Q: The target is the CMP/dCMP-type deaminase domain-containing protein from Pseudomonadota, and the binder is a minibinder. What are the two sequences, and how far can the results be trusted?

Target sequence: MTAPLNDEVFLRRSFEVAARARLNGNHPFGAILVGPDGTVLMEQENAYNPTQDMTGHAERVLMTRASQQYSPGFLVQCAMYTSAEPCAMCAGAAYWAGVGRVVYGLSESQLKAITGNHPENPTLDLPCRVVFEAGQRKVEVVGPMLCEEATALHDGVW

Starting binder sequence: SHHHENLSPQEREIRIVELLVMRRMRENAGRGPDEEDEEELEELVRLAKESGEWDRLGLGERYDEYEEMSVAELFRAIPEVRRQ

This is the structural model for those sequences.
Amino acid sequence: MTAPLNDEVFLRRSFEVAARARLNGNHPFGAILVGPDGTVLMEQENAYNPTQDMTGHAERVLMTRASQQYSPGFLVQCAMYTSAEPCAMCAGAAYWAGVGRVVYGLSESQLKAITGNHPENPTLDLPCRVVFEAGQRKVEVVGPMLCEEATALHDGVW
Amino acid sequence: SHHHENLSPQEREIRIVELLVMRRMRENAGRGPDEEDEEELEELVRLAKESGEWDRLGLGERYDEYEEMSVAELFRAIPEVRRQ
Repeated sequence: MTAPLNDEVFLRRSFEVAARARLNGNHPFGAILVGPDGTVLMEQENAYNPTQDMTGHAERVLMTRASQQYSPGFLVQCAMYTSAEPCAMCAGAAYWAGVGRVVYGLSESQLKAITGNHPENPTLDLPCRVVFEAGQRKVEVVGPMLCEEATALHDGVW
Repeated sequence: SHHHENLSPQEREIRIVELLVMRRMRENAGRGPDEEDEEELEELVRLAKESGEWDRLGLGERYDEYEEMSVAELFRAIPEVRRQ
């Protein structure tokens, strides 16, 4: 058995991934998958480019990749750390992939306050907890967290 | 590979600030610098010195200021550079 994960350490790692996404011409969103022993198993940037994938959210792509590589019995022991609260699509992906824990930086409402009516970010304003609570298994959710650092990712973007 | 010689002085400065963001984020997380990022940063600085941007356009002085900035301050500097 391993010590509890240090959520701030891994959440900051997801912020680094988000900043890299920005450098690569995508919106500043990033997510990581962390195993029960604290190993960073995967990192995923927002992947709208190069294929113009409107569903290429960091979390959704990460959950696709994770479900192809790992069993549900393993993923239930893993945590996803993501720079912003998963939207309803991404929450559904996390639920189906079987990940046990989701930790996020900015809430969707905090992100909406930053982006306003920006046409490239039409937020759903639906908390991911509502999605997970409708399911038949438990998903532990932590967030918002490190909000000032998470907000900085969006300075100059919108 | 990147062909940084094609960047305008403004574009080069923005890229420099972006790489300093990544350096600061890694530093804040207790991680060493990314080798590829540092190599790119060195190349951009070299080109800025060769082009006169460093001395004549004052980029060298601003670079020293950037190195002391937080992640949030660095990100806020990007729109300022874009407005030049």

A: Structures and outcomes alike are computed, not measured: the effects on binding are plausible, but they remain predictions.

Q: Take the starting design as the first parent, meaning the best design so far. What happens with Glu5→His/Arg31→Leu/Phe75→Ile, which changes two loop residues and one in helix 5?

A: This variant ranks far lower than the parent, which stays in place. In the parent, the binder's Arg31 forms a salt bridge with the target's Glu16 and lies against Arg13, despite the like charge there. Phe75 covers the target's Arg22, Ala152 and Leu153, while Glu5 has no steady contact with the target. With all three swaps made, the model no longer places the binder reliably, so there are no new contacts to compare. Losing a charge at 31 and an aromatic ring at 75 could each plausibly hurt, but the swaps came together and the blame can't be divided.

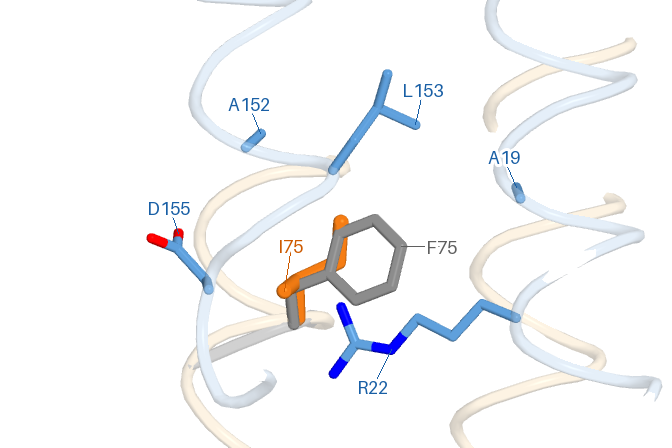
Phe75→Ile, with the variant laid onto the earlier design's pose: the old side chain is gray, the new one orange, and the target's Ala19, Arg22, Ala152, Leu153 and Asp155 are blue. Throughout, dashed lines are the polar contacts of just the one model drawn; the discussion ignores those that don't recur across predictions.

Q: What does Glu18→Lys do, in helix 1?

A: Predicted affinity is about level with the parent's, so the swap is not carried forward. Glu18 rests against the target's Leu23. Lys18 does the same and adds a hydrogen bond to that residue's backbone. Elsewhere, the binder's Arg26 stops packing against Glu16 but keeps its salt bridge, Asp37 loses its salt bridge with Arg20, and Phe75 trades Leu153 for Leu23. The gains and losses may roughly cancel. At this position, reversing the charge makes little predicted difference.

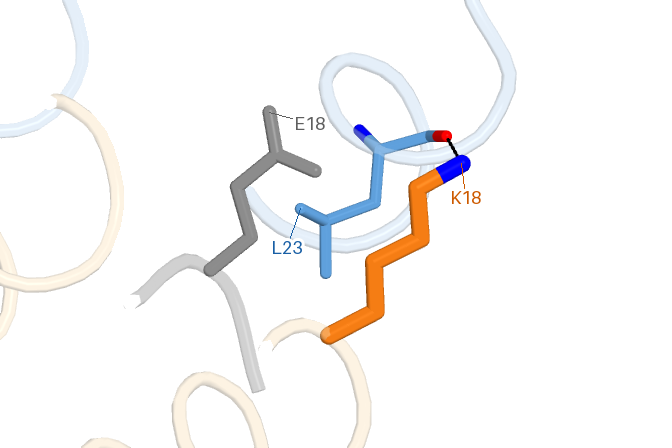
Glu18→Lys beside the target's Leu23.

Q: Next is Asp34→Asn/Ala72→Ser/Pro79→Ile, with one swap in a loop and two in helix 5. How does it compare?

A: It comes out ahead in the prediction and becomes the new parent. Asp34 only grazes the target's Arg20, and Asn34 has no steady contact at all. Ala72 sits at the edge of Ala152 and Asp155; Ser72, with its polar hydroxyl, makes a hydrogen bond to Asp155. Ile79 packs against the target's Gly156, just as Pro79 did. Away from the swaps, the binder's Ala29 now lies against Arg12. The new hydrogen bond is a plausible contributor, but nothing here separates the three swaps.

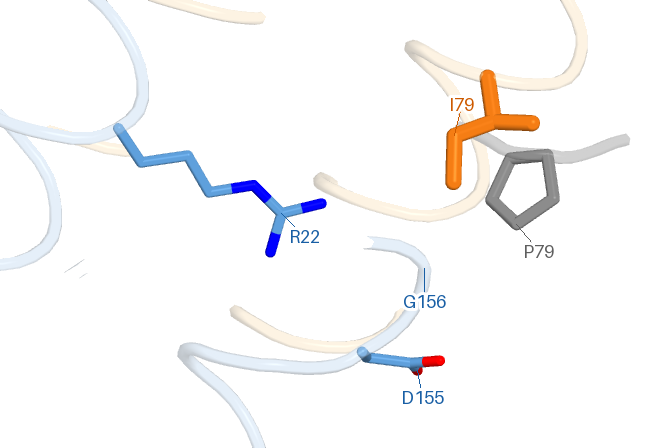
Pro79→Ile, with the target's Arg22, Asp155 and Gly156.

Q: On that new parent, what does Phe75→Leu do in helix 5?

A: It is predicted to impair binding severely, and the parent is kept. Phe75 now packs mainly on the target's Arg22. With Leu75, the computed complex has no dependable arrangement, so its contacts can't be read. Leucine is still greasy, but it is smaller and lacks the aromatic ring. The likely inference is that this spot needs phenylalanine's bulk, its ring or both, and not just any hydrophobic side chain.

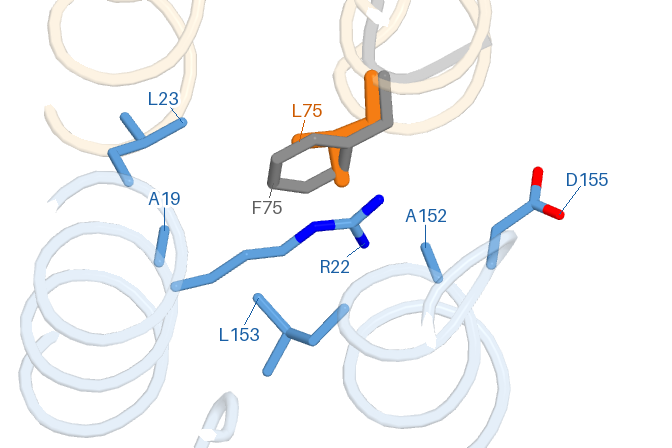
Phe75→Leu, with the target's Ala19, Arg22, Leu23, Ala152, Leu153 and Asp155.

Q: And Ala29→Asp, near the end of helix 1?

A: The variant ranks lower, so Ala29 stays. Ala29 is a small residue lying against the target's Arg12. Asp29 loses that packing and brings a negative charge close to Glu16, which is also negative. The binder's Met22 lets go of Leu23 as well, although Arg15 and Leu19 pick that residue up, Arg15 with a hydrogen bond to its backbone. Those additions don't rescue the prediction. Repulsion between the like charges is a reasonable explanation.

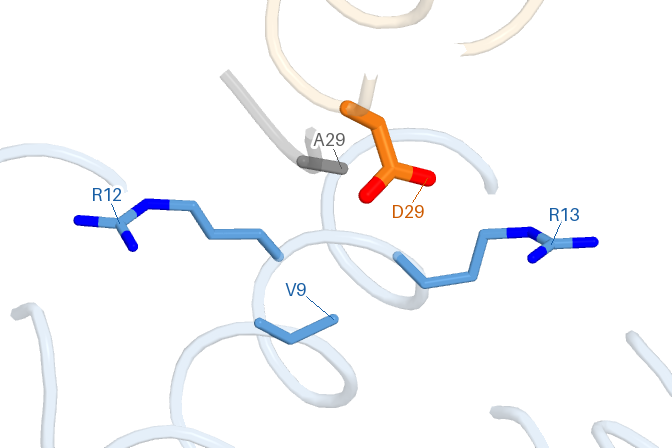
Ala29→Asp, with the target's Val9, Arg12 and Arg13.

Q: What about Arg26→Lys, also in helix 1?

A: There is no real predicted change, and the parent carries on with Arg26. Arginine packs on the target's Glu16 and forms a salt bridge with it; lysine does both too. The only other shift is that the binder's Val21 now touches Leu23. What probably matters here is a long, positively charged side chain facing an acidic residue, and either one supplies it.

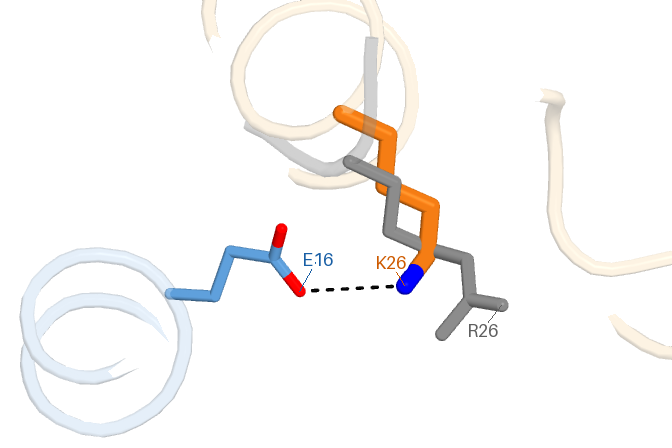
Arg26→Lys facing the target's Glu16.

Q: Arg31→Phe puts an aromatic ring in the loop after helix 1. How does it fare?

A: It comes out behind in the prediction, and Arg31 is retained. Arg31 packs on the target's Arg13 and pairs with Glu16. Phe31 still packs on Arg13, and it removes the like charge beside it, but it can't form the salt bridge. The result suggests that pairing with Glu16 is worth more than relieving the crowding of positive charge near Arg13.

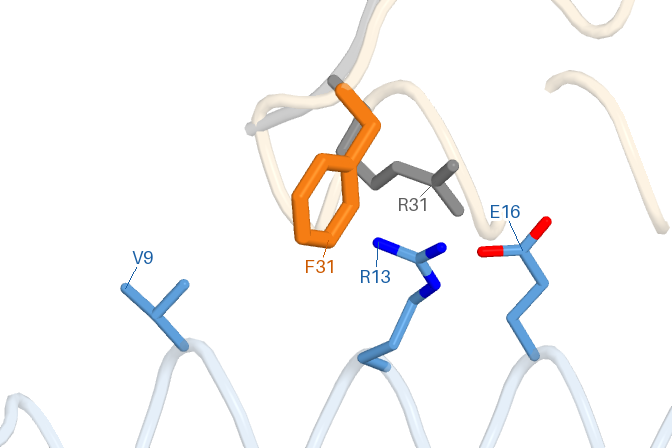
Arg31→Phe, with the target's Val9, Arg13 and Glu16.

Q: Does Leu57→Asp, in helix 3, change anything?

A: Yes: predicted affinity rises, and Asp57 goes into the new parent. Yet neither Leu57 nor Asp57 has a steady contact with the target, so the interface doesn't explain the gain. An effect within the binder itself is possible, but the contacts can't show one.

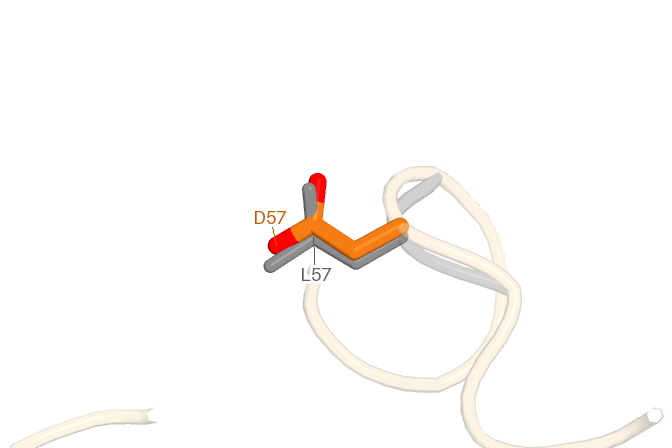
Leu57→Asp, where no target residue is close enough to be drawn.

Q: What does Glu53→Asp do in the same helix?

A: It ranks level with the parent, which remains unchanged. Neither side chain steadily touches the target. The swap shortens the residue but keeps its negative charge, a mild change in a place that makes no direct contribution to the interface.

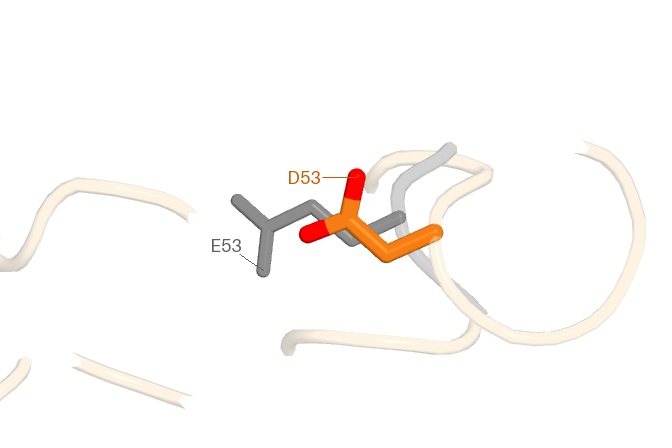
Glu53→Asp, where no target residue is close enough to be drawn.

Q: Back at position 29, what if the charge is positive, with Ala29→Arg?

A: The predicted loss is large, and the parent keeps alanine. Ala29's packing on the target's Arg12 can't be followed into the variant, because the model finds no trustworthy placement for the binder. Like-charge repulsion from Glu16 can't be the problem for an arginine, so charge of one sign doesn't explain everything seen at this position. Size offers a simple common thread: both Asp and Arg are larger than alanine, and there may be little room here.

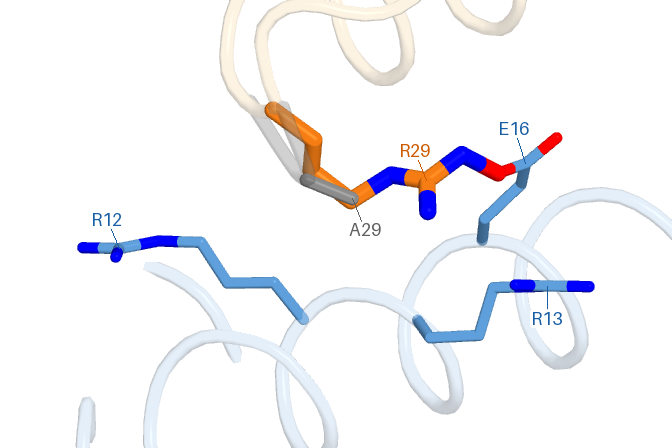
Ala29→Arg, with the target's Arg12, Arg13 and Glu16.

Q: And Ala29→Glu?

A: This variant also ranks far lower, leaving Ala29 in the parent. Once more the predicted complex is too uncertain for its contacts to be interpreted. Glutamate carries the same charge as aspartate on a longer side chain, and its predicted loss is the heavier of the two. That fits the idea of limited space, though charge may add to the trouble.

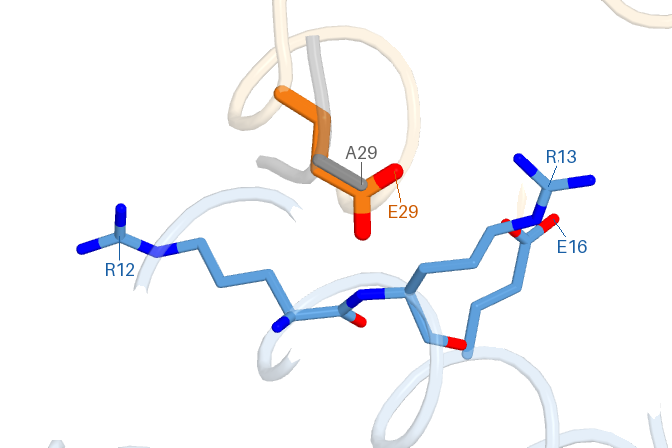
Ala29→Glu, with the target's Arg12, Arg13 and Glu16.

Q: Arg26→Glu reverses the charge at position 26. What follows?

A: A large predicted loss follows, so Arg26 stays. Its salt bridge with the target's Glu16 gives way to two negative charges close together. Glu26 does find a new partner in the target's Arg20, and the binder's Asp37 pairs with that arginine too, while Ala29 loses its packing on Arg12. The new salt bridges evidently don't make up for the damage. Set beside the neutral result for lysine, this points to a need for positive charge opposite Glu16.

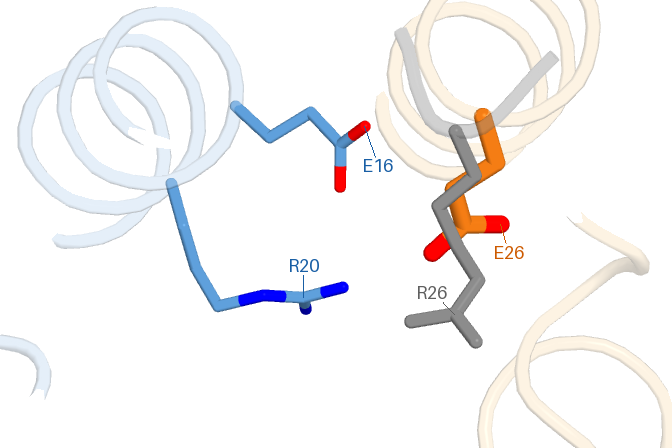
Arg26→Glu between the target's Glu16 and Arg20.

Q: What happens when Glu18→Gln/Met22→Gln/Ser72→Ala are made together, two in helix 1 and one in helix 5?

A: Together they are predicted to impair binding badly, and none is kept. Gln18 still packs on the target's Leu23. Met22 touches Glu16, Ala19, Arg20 and Leu23, whereas Gln22 keeps only Arg20 and Leu23. Ala72 gives up Ser72's hydrogen bond to Asp155 and packs on Ala152 instead. Replacing a greasy methionine with a polar glutamine is a plausible cause, but this variant doesn't isolate it.

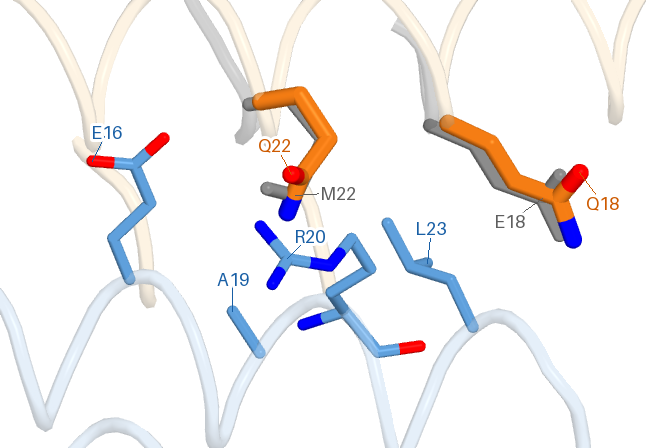
Met22→Gln and Glu18→Gln, with the target's Glu16, Ala19, Arg20 and Leu23.

Q: What about Glu18→Ala by itself?

A: Predicted affinity holds steady, and the parent keeps Glu18. The much smaller Ala18 still packs on the target's Leu23. Phe75 gains contact with Ala19 and Leu23, while Arg26 no longer packs on Glu16. Since lysine was also neutral here, the position appears tolerant: neither the charge nor the length of the side chain seems to matter much.

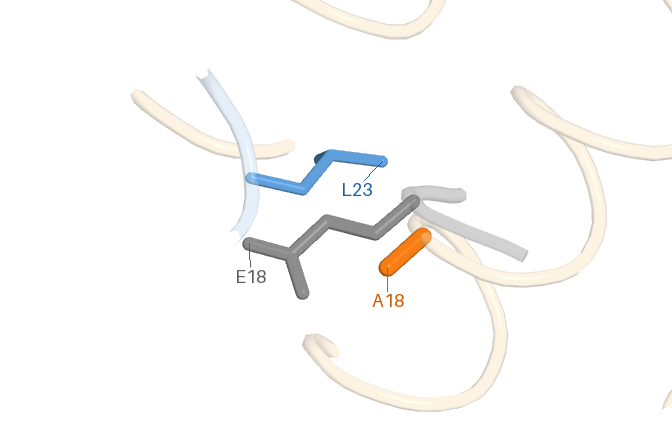
Glu18→Ala beside the target's Leu23.

Q: And Asn28→Met, late in helix 1?

A: It ranks higher and becomes the parent. Asn28 only skims the target's Arg12, whereas Met28 packs on Glu149. Ser72's hydrogen bond to Asp155 disappears, yet the variant still comes out ahead. A longer, more flexible side chain that reaches more of the target is the likely benefit.

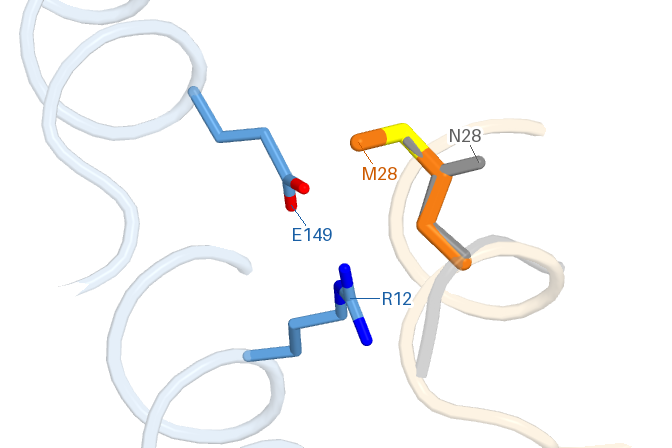
Asn28→Met, with the target's Arg12 and Glu149.

Q: Which design is the overall best, then?

A: It is this last parent, which carries Asn28→Met, Asp34→Asn, Leu57→Asp, Ala72→Ser and Pro79→Ile. It ranks far higher than the starting design, and its predicted interface is confident.

Final binder sequence: SHHHENLSPQEREIRIVELLVMRRMREMAGRGPNEEDEEELEELVRLAKESGEWDRDGLGERYDEYEEMSVSELFRAIIEVRRQ

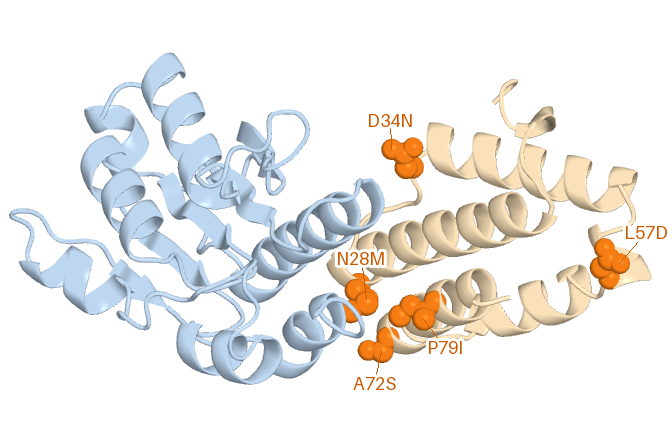
The whole final complex, with the target in pale blue, the binder in pale orange, and the side chains that differ from the start as orange spheres.

Q: What does this target want from a binder?

A: The predictions favor a helix 1 that sets greasy side chains among the target's helices, with positive charge facing Glu16. Met22 and Met25 fill the greasy role, over Glu16 and Ala19 in both cases; Met25 was never varied, and Met22 only alongside other swaps, so their importance is inferred. Met28 extends the surface to Glu149. Position 26 wants arginine or lysine, not glutamate. Position 31 favors arginine, whose salt bridge with Glu16 phenylalanine can't replace.

Position 29 should stay small: aspartate, glutamate and arginine all lose there. Position 18 is forgiving, accepting glutamate, lysine or alanine against Leu23.

From helix 5, Phe75 should be kept over Arg22, since even leucine is predicted to be a poor substitute. Arg76 pairs with the target's Asp155, though it was never tested. Ile79 packs on Gly156, but its swap arrived with those at 34 and 72, so its own share of the gain is unknown. Ser72's hydrogen bond seems dispensable, as the best design lacks it.

Asp57 is favored for reasons the contacts don't reveal, a reminder that residues away from the interface can also shift the prediction. Above all, avoid negative charge beside Glu16, bulk at 29 and a smaller side chain at 75.